# Reading a nanobody interface, one variant at a time

The starting design was a 124-residue nanobody (VHH) modelled against a carrier domain-containing protein.

Target sequence: MTPAEIRDEILDILEDISPDDDLENLDDAKPFREQLELDSMDFLDIVMELRKRHRVQIPEEDYGNLASMSSTVSYLEPKMKDIVKS

Starting nanobody: EVQLVESGGGVVQPGGSLRLSCAASGFTFSNYYMYWYRQAAGIERELIASITTRGTAFYVDSVKGRFTISRDNSENTMYLQMNSLRAEDTGLYYCAAVDRHAKPSLNIDDDLYWGQGTLVTVSS

Here is the predicted structure of the unmutated complex.
């Protein structure tokens, strides 16, 4: 998956988790927690959705890389480069 | 009890086609992410295709354009249409599933239910 495709995938997950938040005005450089009403269980839901959708493992020590859209896409790109969306 | 039963494997010539089925029972099928894995002799199982609860499909590069994963929630069945088969596609094909609501912090692949596998042989 390309960085743009990964970004769209994360947006799709966030719509499932936080359907009332405005995702169209998301600042990719800002932390998710400053822009969205996410609690710690919502964050774990993002991690588990990536695992369930793509069998991508994210170690707990790497959770800090998932703080913003930009850092999340950068973290996932090498892990997801060989996955092709239909 | 969760059960996954694969069928449709067989012997086929290169360039041929097969359609695999995975019949599911013992759970609410529409809540499950579904997968196809394959295992060639002497190699670890590899994920080749996945399909979300909403029907979005993902593939590894080696099968994209040749294989199509699909699901029919009314029949509790997942399919793999395999076209343009090659000798390297020979192996044991497994379906796997996970509940979208499964608890977090599980080890990778420990949350999967597995079928028994169906053998595909591509030879001239």

All structures were computed, and every effect on binding was judged from a prediction of the interface rather than measured. Residues are numbered sequentially along each chain, not by an antibody scheme.

The nanobody's CDR3 loop lay along the target's helix from Met48 to Lys52 and reached the loop beyond it. It made backbone hydrogen bonds to target Arg51 and Lys52, while binder Asp109 and Asp111 formed salt bridges with target Arg55. From CDR1, Tyr33 and Tyr35 met the same basic stretch. CDR2 ran beside the target's C-terminal end, where binder Ala57 and Tyr59 paired backbone to backbone with target Ser86 and Val84.

A script chose the replacements. Each variant was built on the best design so far, called the current lead, and compared with it.

## 1. L112Y

Binder Leu112, in CDR3, rested against target Arg55. Computed against the current lead, L112Y was negative for binding.

The variant had no reliable pose, so its contacts could not be read. Tyrosine may have been too bulky for a spot where leucine lay against the arginine side chain.

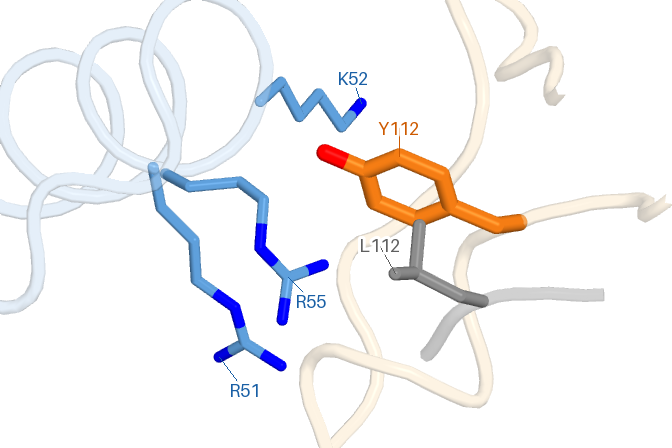
L112Y near target Arg51, Lys52 and Arg55, with the old side chain in gray, the new one in orange and target residues in blue. Each close-up shows one of several predicted models, with close polar atoms joined by dashes; the description keeps to bonds found in a majority of the models.

## 2. Y33N

Binder Tyr33, in CDR1, hydrogen-bonded to target Glu49 and lay against Lys52 and Arg53. The predicted outcome for Y33N, with the current lead as the comparison, was a loss.

No trustworthy placement emerged. Asparagine can form hydrogen bonds, but it probably could not cover the long stems of lysine and arginine as a ring does.

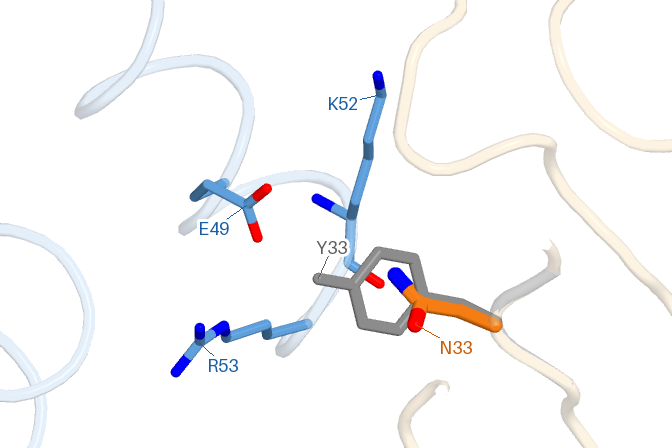
Y33N laid onto the earlier design's pose, with target Glu49, Lys52 and Arg53.

## 3. L106G

Binder Leu106, in CDR3, made a backbone hydrogen bond to target Arg51. Relative to the current lead, L106G was predicted to bind worse.

The complex was too uncertain to inspect. Glycine retains the backbone groups needed for that bond, so the cost may have come from a floppier loop or the missing hydrophobic side chain.

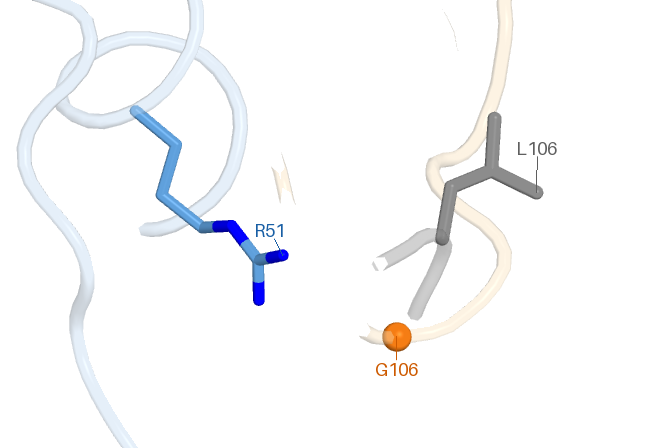
L106G beside target Arg51.

## 4. R54H

Binder Arg54, in CDR2, formed salt bridges with target Asp12 and Asp16, though it also sat near the like-charged target Arg53. Versus the current lead, R54H was the weaker binder in the prediction.

Its pose was unresolved. Histidine is shorter and mostly uncharged at neutral pH, which probably made it a poor partner for the aspartates.

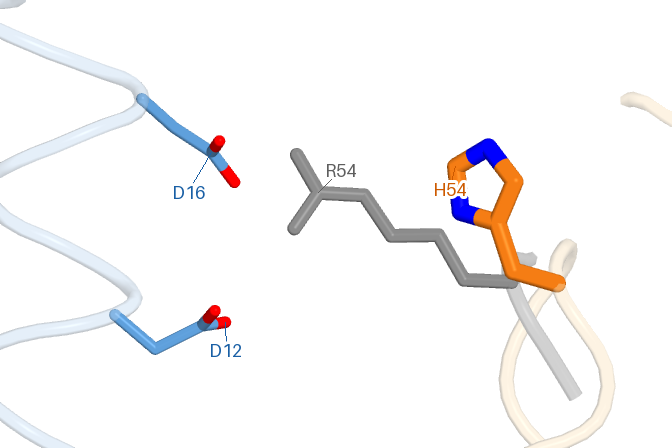
R54H with target Asp12 and Asp16.

## 5. R100L

Binder Arg100, in CDR3, had a salt bridge with target Glu49 and a backbone hydrogen bond to target Lys52. Modelling R100L suggested poorer binding, and the starting design remained the lead.

The variant could not be placed with confidence. Leucine cannot pair with a carboxylate, a plausible disadvantage beside that glutamate.

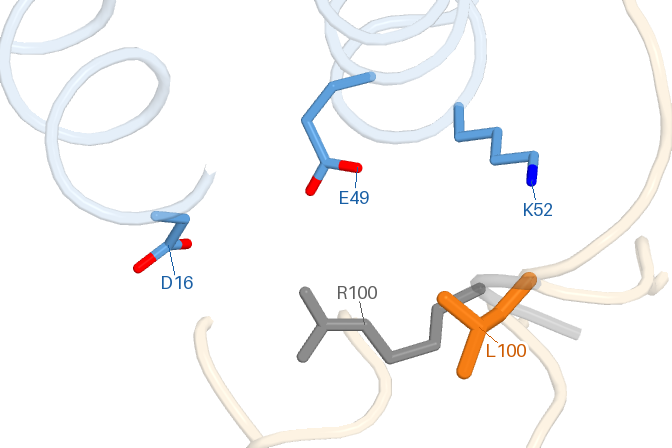
R100L with target Asp16, Glu49 and Lys52.

## 6. I108D

Binder Ile108, in CDR3, pressed against target Arg51, Arg55 and Gln57. Computed against the current lead, I108D was strongly positive for binding, and it was carried forward.

Asp108 traded that packing for a backbone hydrogen bond to target Arg51. Elsewhere, binder Tyr33 gained packing against target Glu49 and binder Leu106 against target Met48, while binder Asp99 lost its backbone bond to target Lys52. A small acidic residue probably suited these arginine-rich surroundings better than a hydrophobic one, although no new salt bridge appeared.

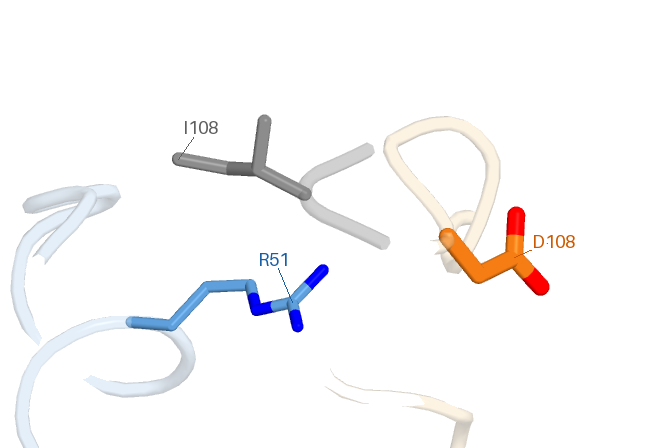
I108D beside target Arg51, with the old binder laid onto the new pose.

## 7. L106I

In the new lead, binder Leu106 touched target Met48 and Tyr63 and kept its backbone bond to Arg51. The predicted outcome for L106I was a wash, so leucine stayed.

Ile106 held the target Met48 contact and the backbone bond but no longer reached Tyr63. Binder Lys103 gained a salt bridge with target Asp45. These small shifts may have offset each other.

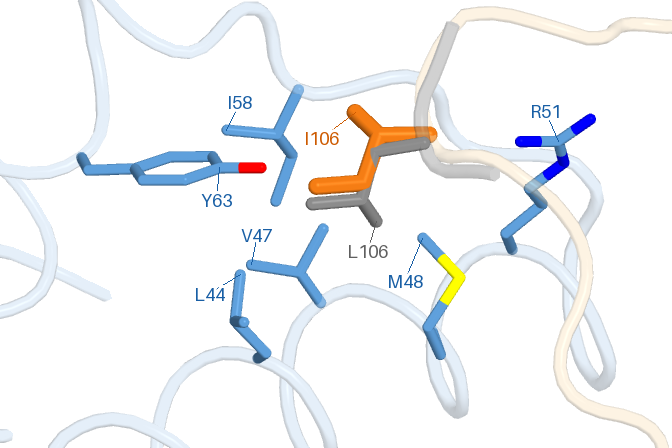
L106I among target Leu44, Val47, Met48, Arg51, Ile58 and Tyr63.

## 8. L106E

This replacement put a charge where binder Leu106 met target Met48 and Tyr63. Relative to the current lead, L106E was expected to bind far worse.

There was no dependable pose. A carboxylate is costly to bury against nonpolar side chains, and the nearby target Arg51 apparently did not compensate. Acidity had suited binder position 108, but the preference seemed very local.

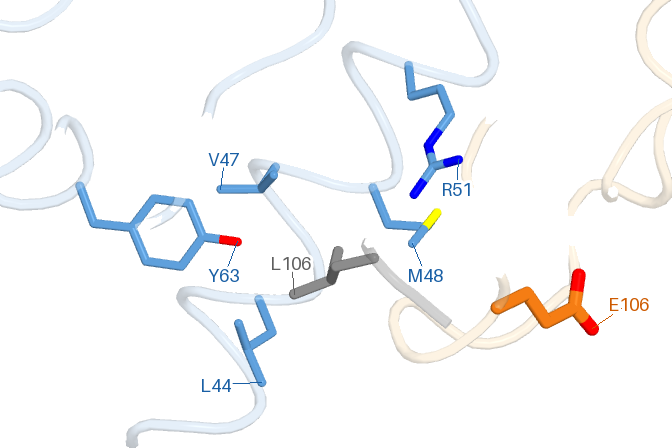
L106E laid onto the earlier design's pose, with target Leu44, Val47, Met48, Arg51 and Tyr63.

## 9. S50R

Binder Ser50, in CDR2, only grazed target Arg53. Versus the current lead, S50R was computed to be much the weaker binder.

The prediction settled on no clear arrangement. Arginine probably brought both crowding and positive charge next to the target's own arginine. A residue with little contact does not necessarily have room to grow.

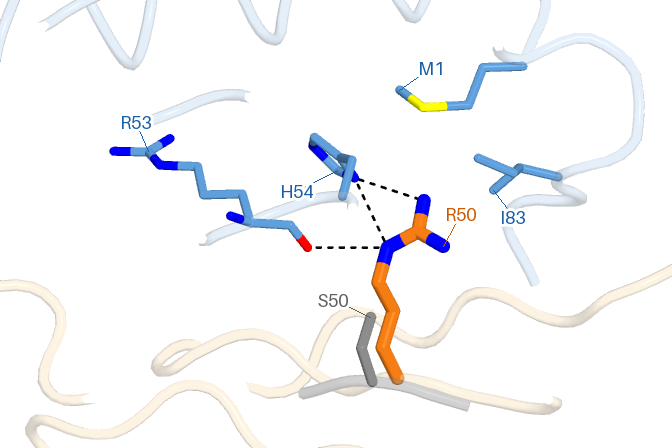
S50R with target Met1, Arg53, His54 and Ile83.

## 10. Y33N

Y33N was tried again, now alongside Asp108. Here binder Tyr33 hydrogen-bonded to target Glu49 and lay against Glu49, Lys52 and Arg53. Modelling suggested far poorer binding than for the current lead.

Again no reliable pose was found. The same direction on two backgrounds supported the inference that this position needed a broad side chain.

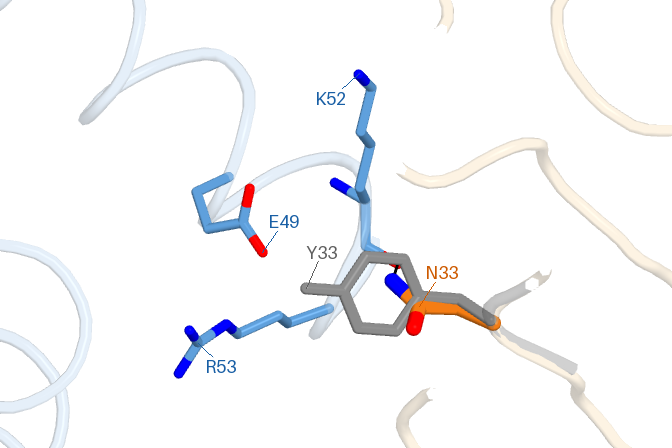
Y33N with target Glu49, Lys52 and Arg53.

## 11. D99N

Binder Asp99, in CDR3, now made only glancing contact with target Lys52. Computed against the current lead, D99N was flat for binding and was not kept.

Asn99 was just as peripheral, and the salt bridge between binder Lys103 and target Asp45 appeared again without a net benefit. The charge at binder position 99 seemed to matter little.

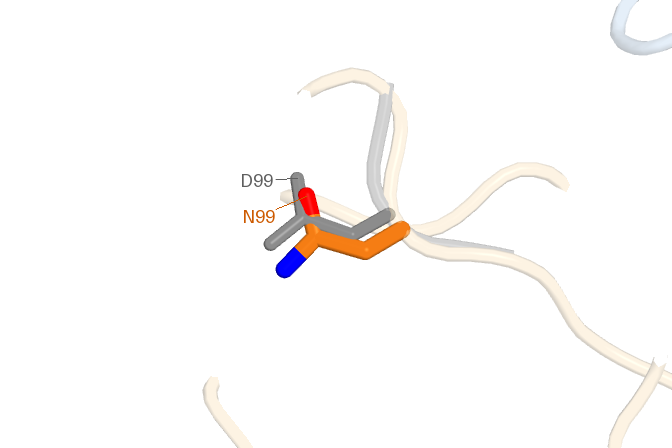
D99N, with no target residue close enough to be drawn.

## 12. T56Q

Binder Thr56, in CDR2, scarcely reached target Lys85. The predicted outcome for T56Q, compared with the current lead, was a gain, and it joined I108D in the lead.

Gln56 lay against that lysine. Its longer side chain probably spanned a gap that threonine could not, while staying polar enough for the rim of an interface.

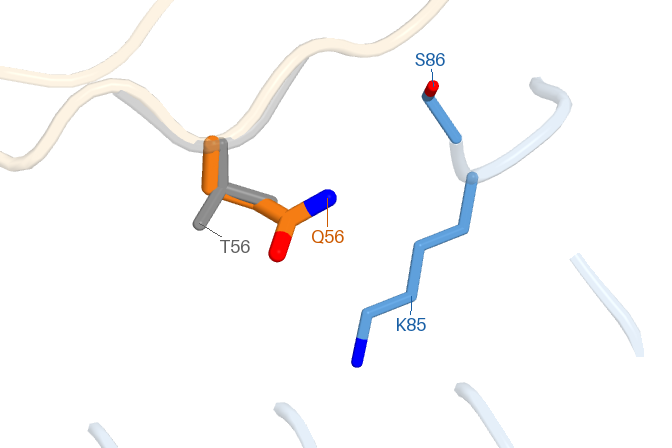
T56Q with target Lys85 and Ser86.

## 13. Y59A and D111W

Binder Tyr59, in CDR2, paired with the backbone of target Val84 and leaned on Ser86. Binder Asp111, in CDR3, formed salt bridges with target Arg51 and Arg55. Relative to the current lead, Y59A with D111W was predicted to bind far worse.

Ala59 kept only the backbone bond. Trp111 lay against target Arg51, Lys52 and Arg55, with no salt bridges. Binder Gln56 left target Lys85, while binder Asp61 gained contact with target Val84 and escaped the nearby charge of target Asp82. Losing the salt bridges was a plausible cause, but neither replacement was tested alone.

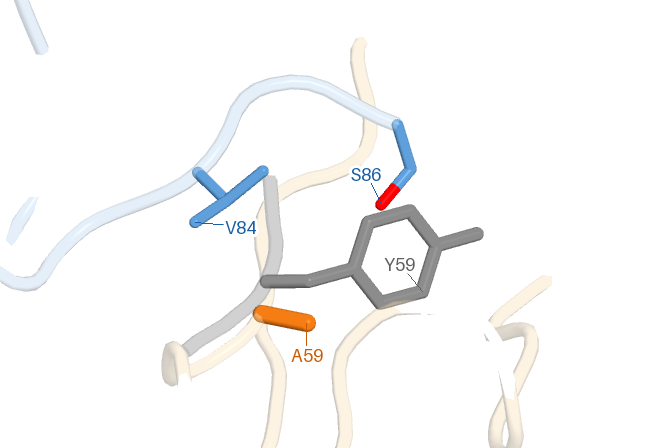
Y59A with target Val84 and Ser86.

## 14. A57V and L106I

Binder Ala57, in CDR2, shared a backbone hydrogen bond with target Ser86. In this lead, binder Leu106 touched target Leu44 and Met48 and made its backbone bond to Arg51. Versus the current lead, the variant with A57V and L106I was predicted to be a much weaker binder.

Val57 kept its bond and added packing against target Ser86, whereas Ile106 kept its packing and lost its bond. Packing also disappeared between binder Tyr33 and target Glu49, and between binder Gln56 and target Lys85. L106I alone had been neutral on an earlier lead, so suspicion fell on valine or the combination, without settling which.

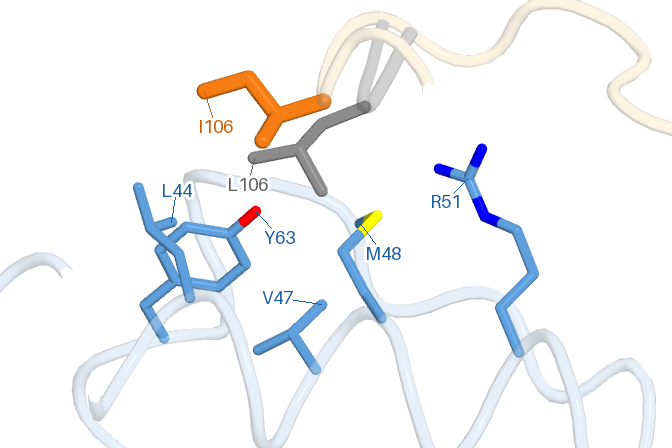
L106I with target Leu44, Val47, Met48, Arg51 and Tyr63.

## 15. F58M

Binder Phe58, in CDR2, nestled among target Met1, His54, Ile83 and Lys85. Modelling F58M suggested far poorer binding than for the current lead.

No credible pose remained to examine. Methionine is also hydrophobic, but its slender, flexible chain probably could not fill the site as a flat ring did.

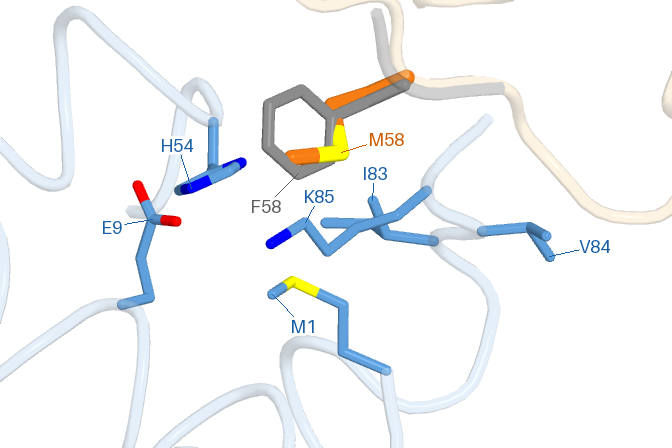
F58M among target Met1, Glu9, His54, Ile83, Val84 and Lys85.

## 16. Y33F and Y59T

Binder Tyr33 still hydrogen-bonded to target Glu49 and lay against Glu49, Lys52 and Arg53. Binder Tyr59 paired with target Val84 and touched Ser86. Computed against the current lead, Y33F with Y59T was positive for binding, and both were carried forward.

Phe33 gave up target Glu49 but still covered Lys52 and Arg53, while Thr59 kept only the backbone bond. Hydrogen bonds were gained from binder Tyr35 to target Arg55 and from binder Ser50 to the backbone of target Arg53. Binder Asp61 settled against target Val84, its charge no longer close to that of target Asp82, and binder Gln56 lost its packing against target Lys85. The ring at binder position 33 seemed sufficient without its hydroxyl here, but this variant could not apportion the credit.

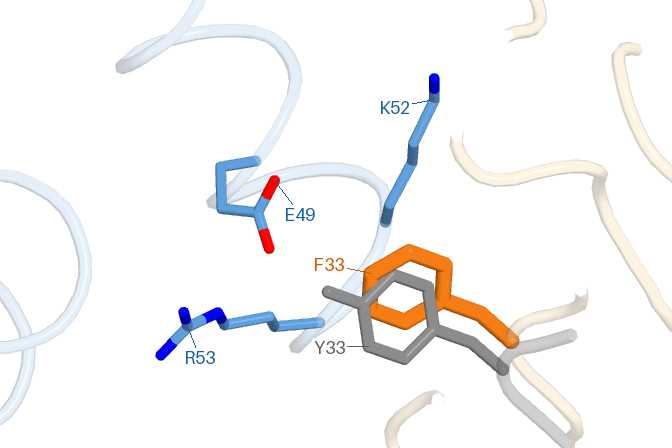
Y33F with target Glu49, Lys52 and Arg53.

## 17. F58H and D111S

Binder Phe58 sat among target Met1, His54, Ile83 and Lys85, and binder Asp111 bridged target Arg51 and Arg55. The predicted outcome for F58H with D111S, compared with the current lead, was a large loss.

The pose was too uncertain to give contacts. Histidine offered a smaller, more polar ring, and serine removed a complementary charge. Either or both could have been responsible.

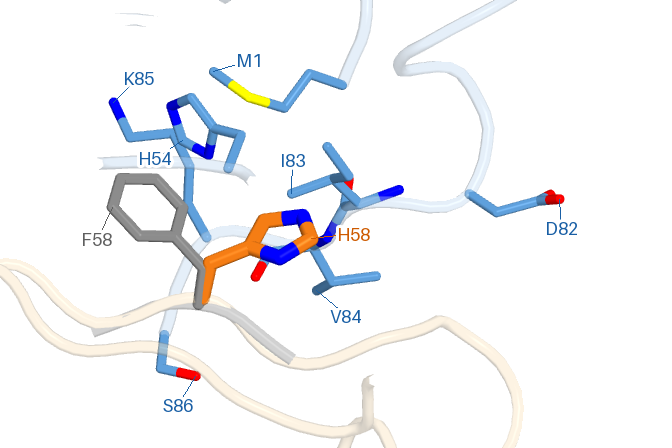
F58H laid onto the earlier design's pose, with target Met1, His54 and Asp82 through Ser86.

## 18. D109E

Binder Asp109, in CDR3, no longer had its original salt bridge and merely brushed target Gln57. Relative to the current lead, D109E was expected to bind about the same, so aspartate stayed.

Glu109 also just brushed that glutamine. The charge was unchanged, and the extra length apparently found no new partner.

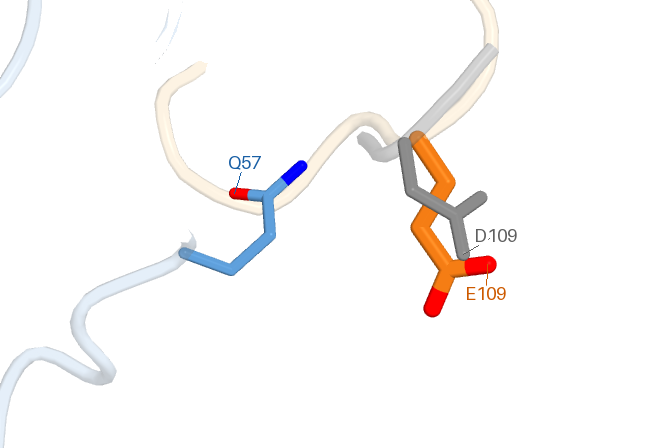
D109E beside target Gln57.

## 19. T59Y

Binder Thr59 paired with the backbone of target Val84, and T59Y restored the original tyrosine while leaving binder Phe33 in place. Versus the current lead, this variant was computed to be much the weaker binder, so threonine stayed.

Tyr59 kept the backbone bond, but binder Asp61 lost its packing against target Asp82 and their negative charges again lay close. Threonine therefore mattered on this background, perhaps by letting the neighbouring framework sit more comfortably. Nothing showed that Y33F helped by itself.

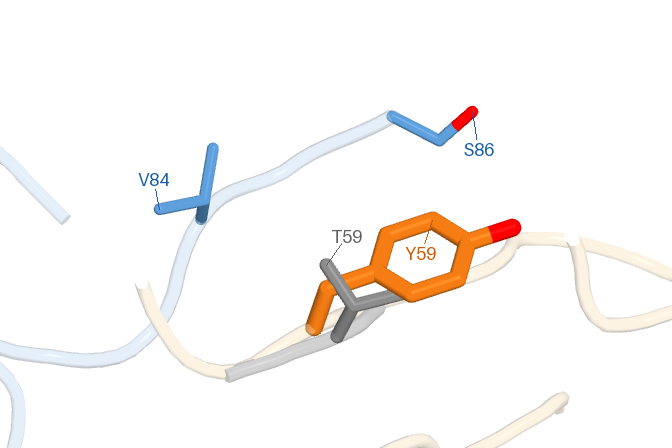
T59Y with target Val84 and Ser86.

## The resulting design

The best design overall was variant 16, carrying Y33F, T56Q, Y59T and I108D. It was predicted to bind far better than the starting design, and its interface was modelled with confidence.

Final nanobody: EVQLVESGGGVVQPGGSLRLSCAASGFTFSNYFMYWYRQAAGIERELIASITTRGQAFTVDSVKGRFTISRDNSENTMYLQMNSLRAEDTGLYYCAAVDRHAKPSLNDDDDLYWGQGTLVTVSS

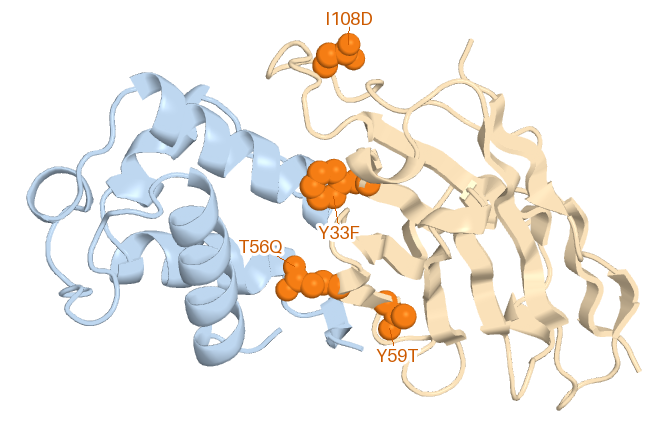
The whole final complex, with the target in pale blue, the binder in pale orange and the side chains that differ from the start as orange spheres.

## What this target wants from a binder

Along the target's basic stretch from Arg51 to Arg55, the predictions favored backbone hydrogen bonds from CDR3 and well-placed acidic residues. Binder Asp108 had the clearest support. Binder Asp111 supplied salt bridges, though it was only ever replaced together with another residue. The predictions also favored an aromatic ring at binder position 33 over target Lys52 and Arg53, a leucine-sized hydrophobic side chain at 106, and leucine over tyrosine at 112.

Near the target's C-terminal end, they favored backbone pairing through binder positions 57 and 59, with phenylalanine at 58 and threonine rather than tyrosine at 59. Binder Gln56 helped when introduced, although its contact did not persist. Arginine was preferred at binder position 54, facing target Asp12 and Asp16, and at 100, although both were tested only on the starting design and the Arg100 salt bridge was absent from the final model.

The predictions argued against asparagine at binder position 33, glycine or glutamate at 106, arginine at 50, and giving up the phenyl ring at 58. Conservative replacements at binder positions 99 and 109 made little predicted difference.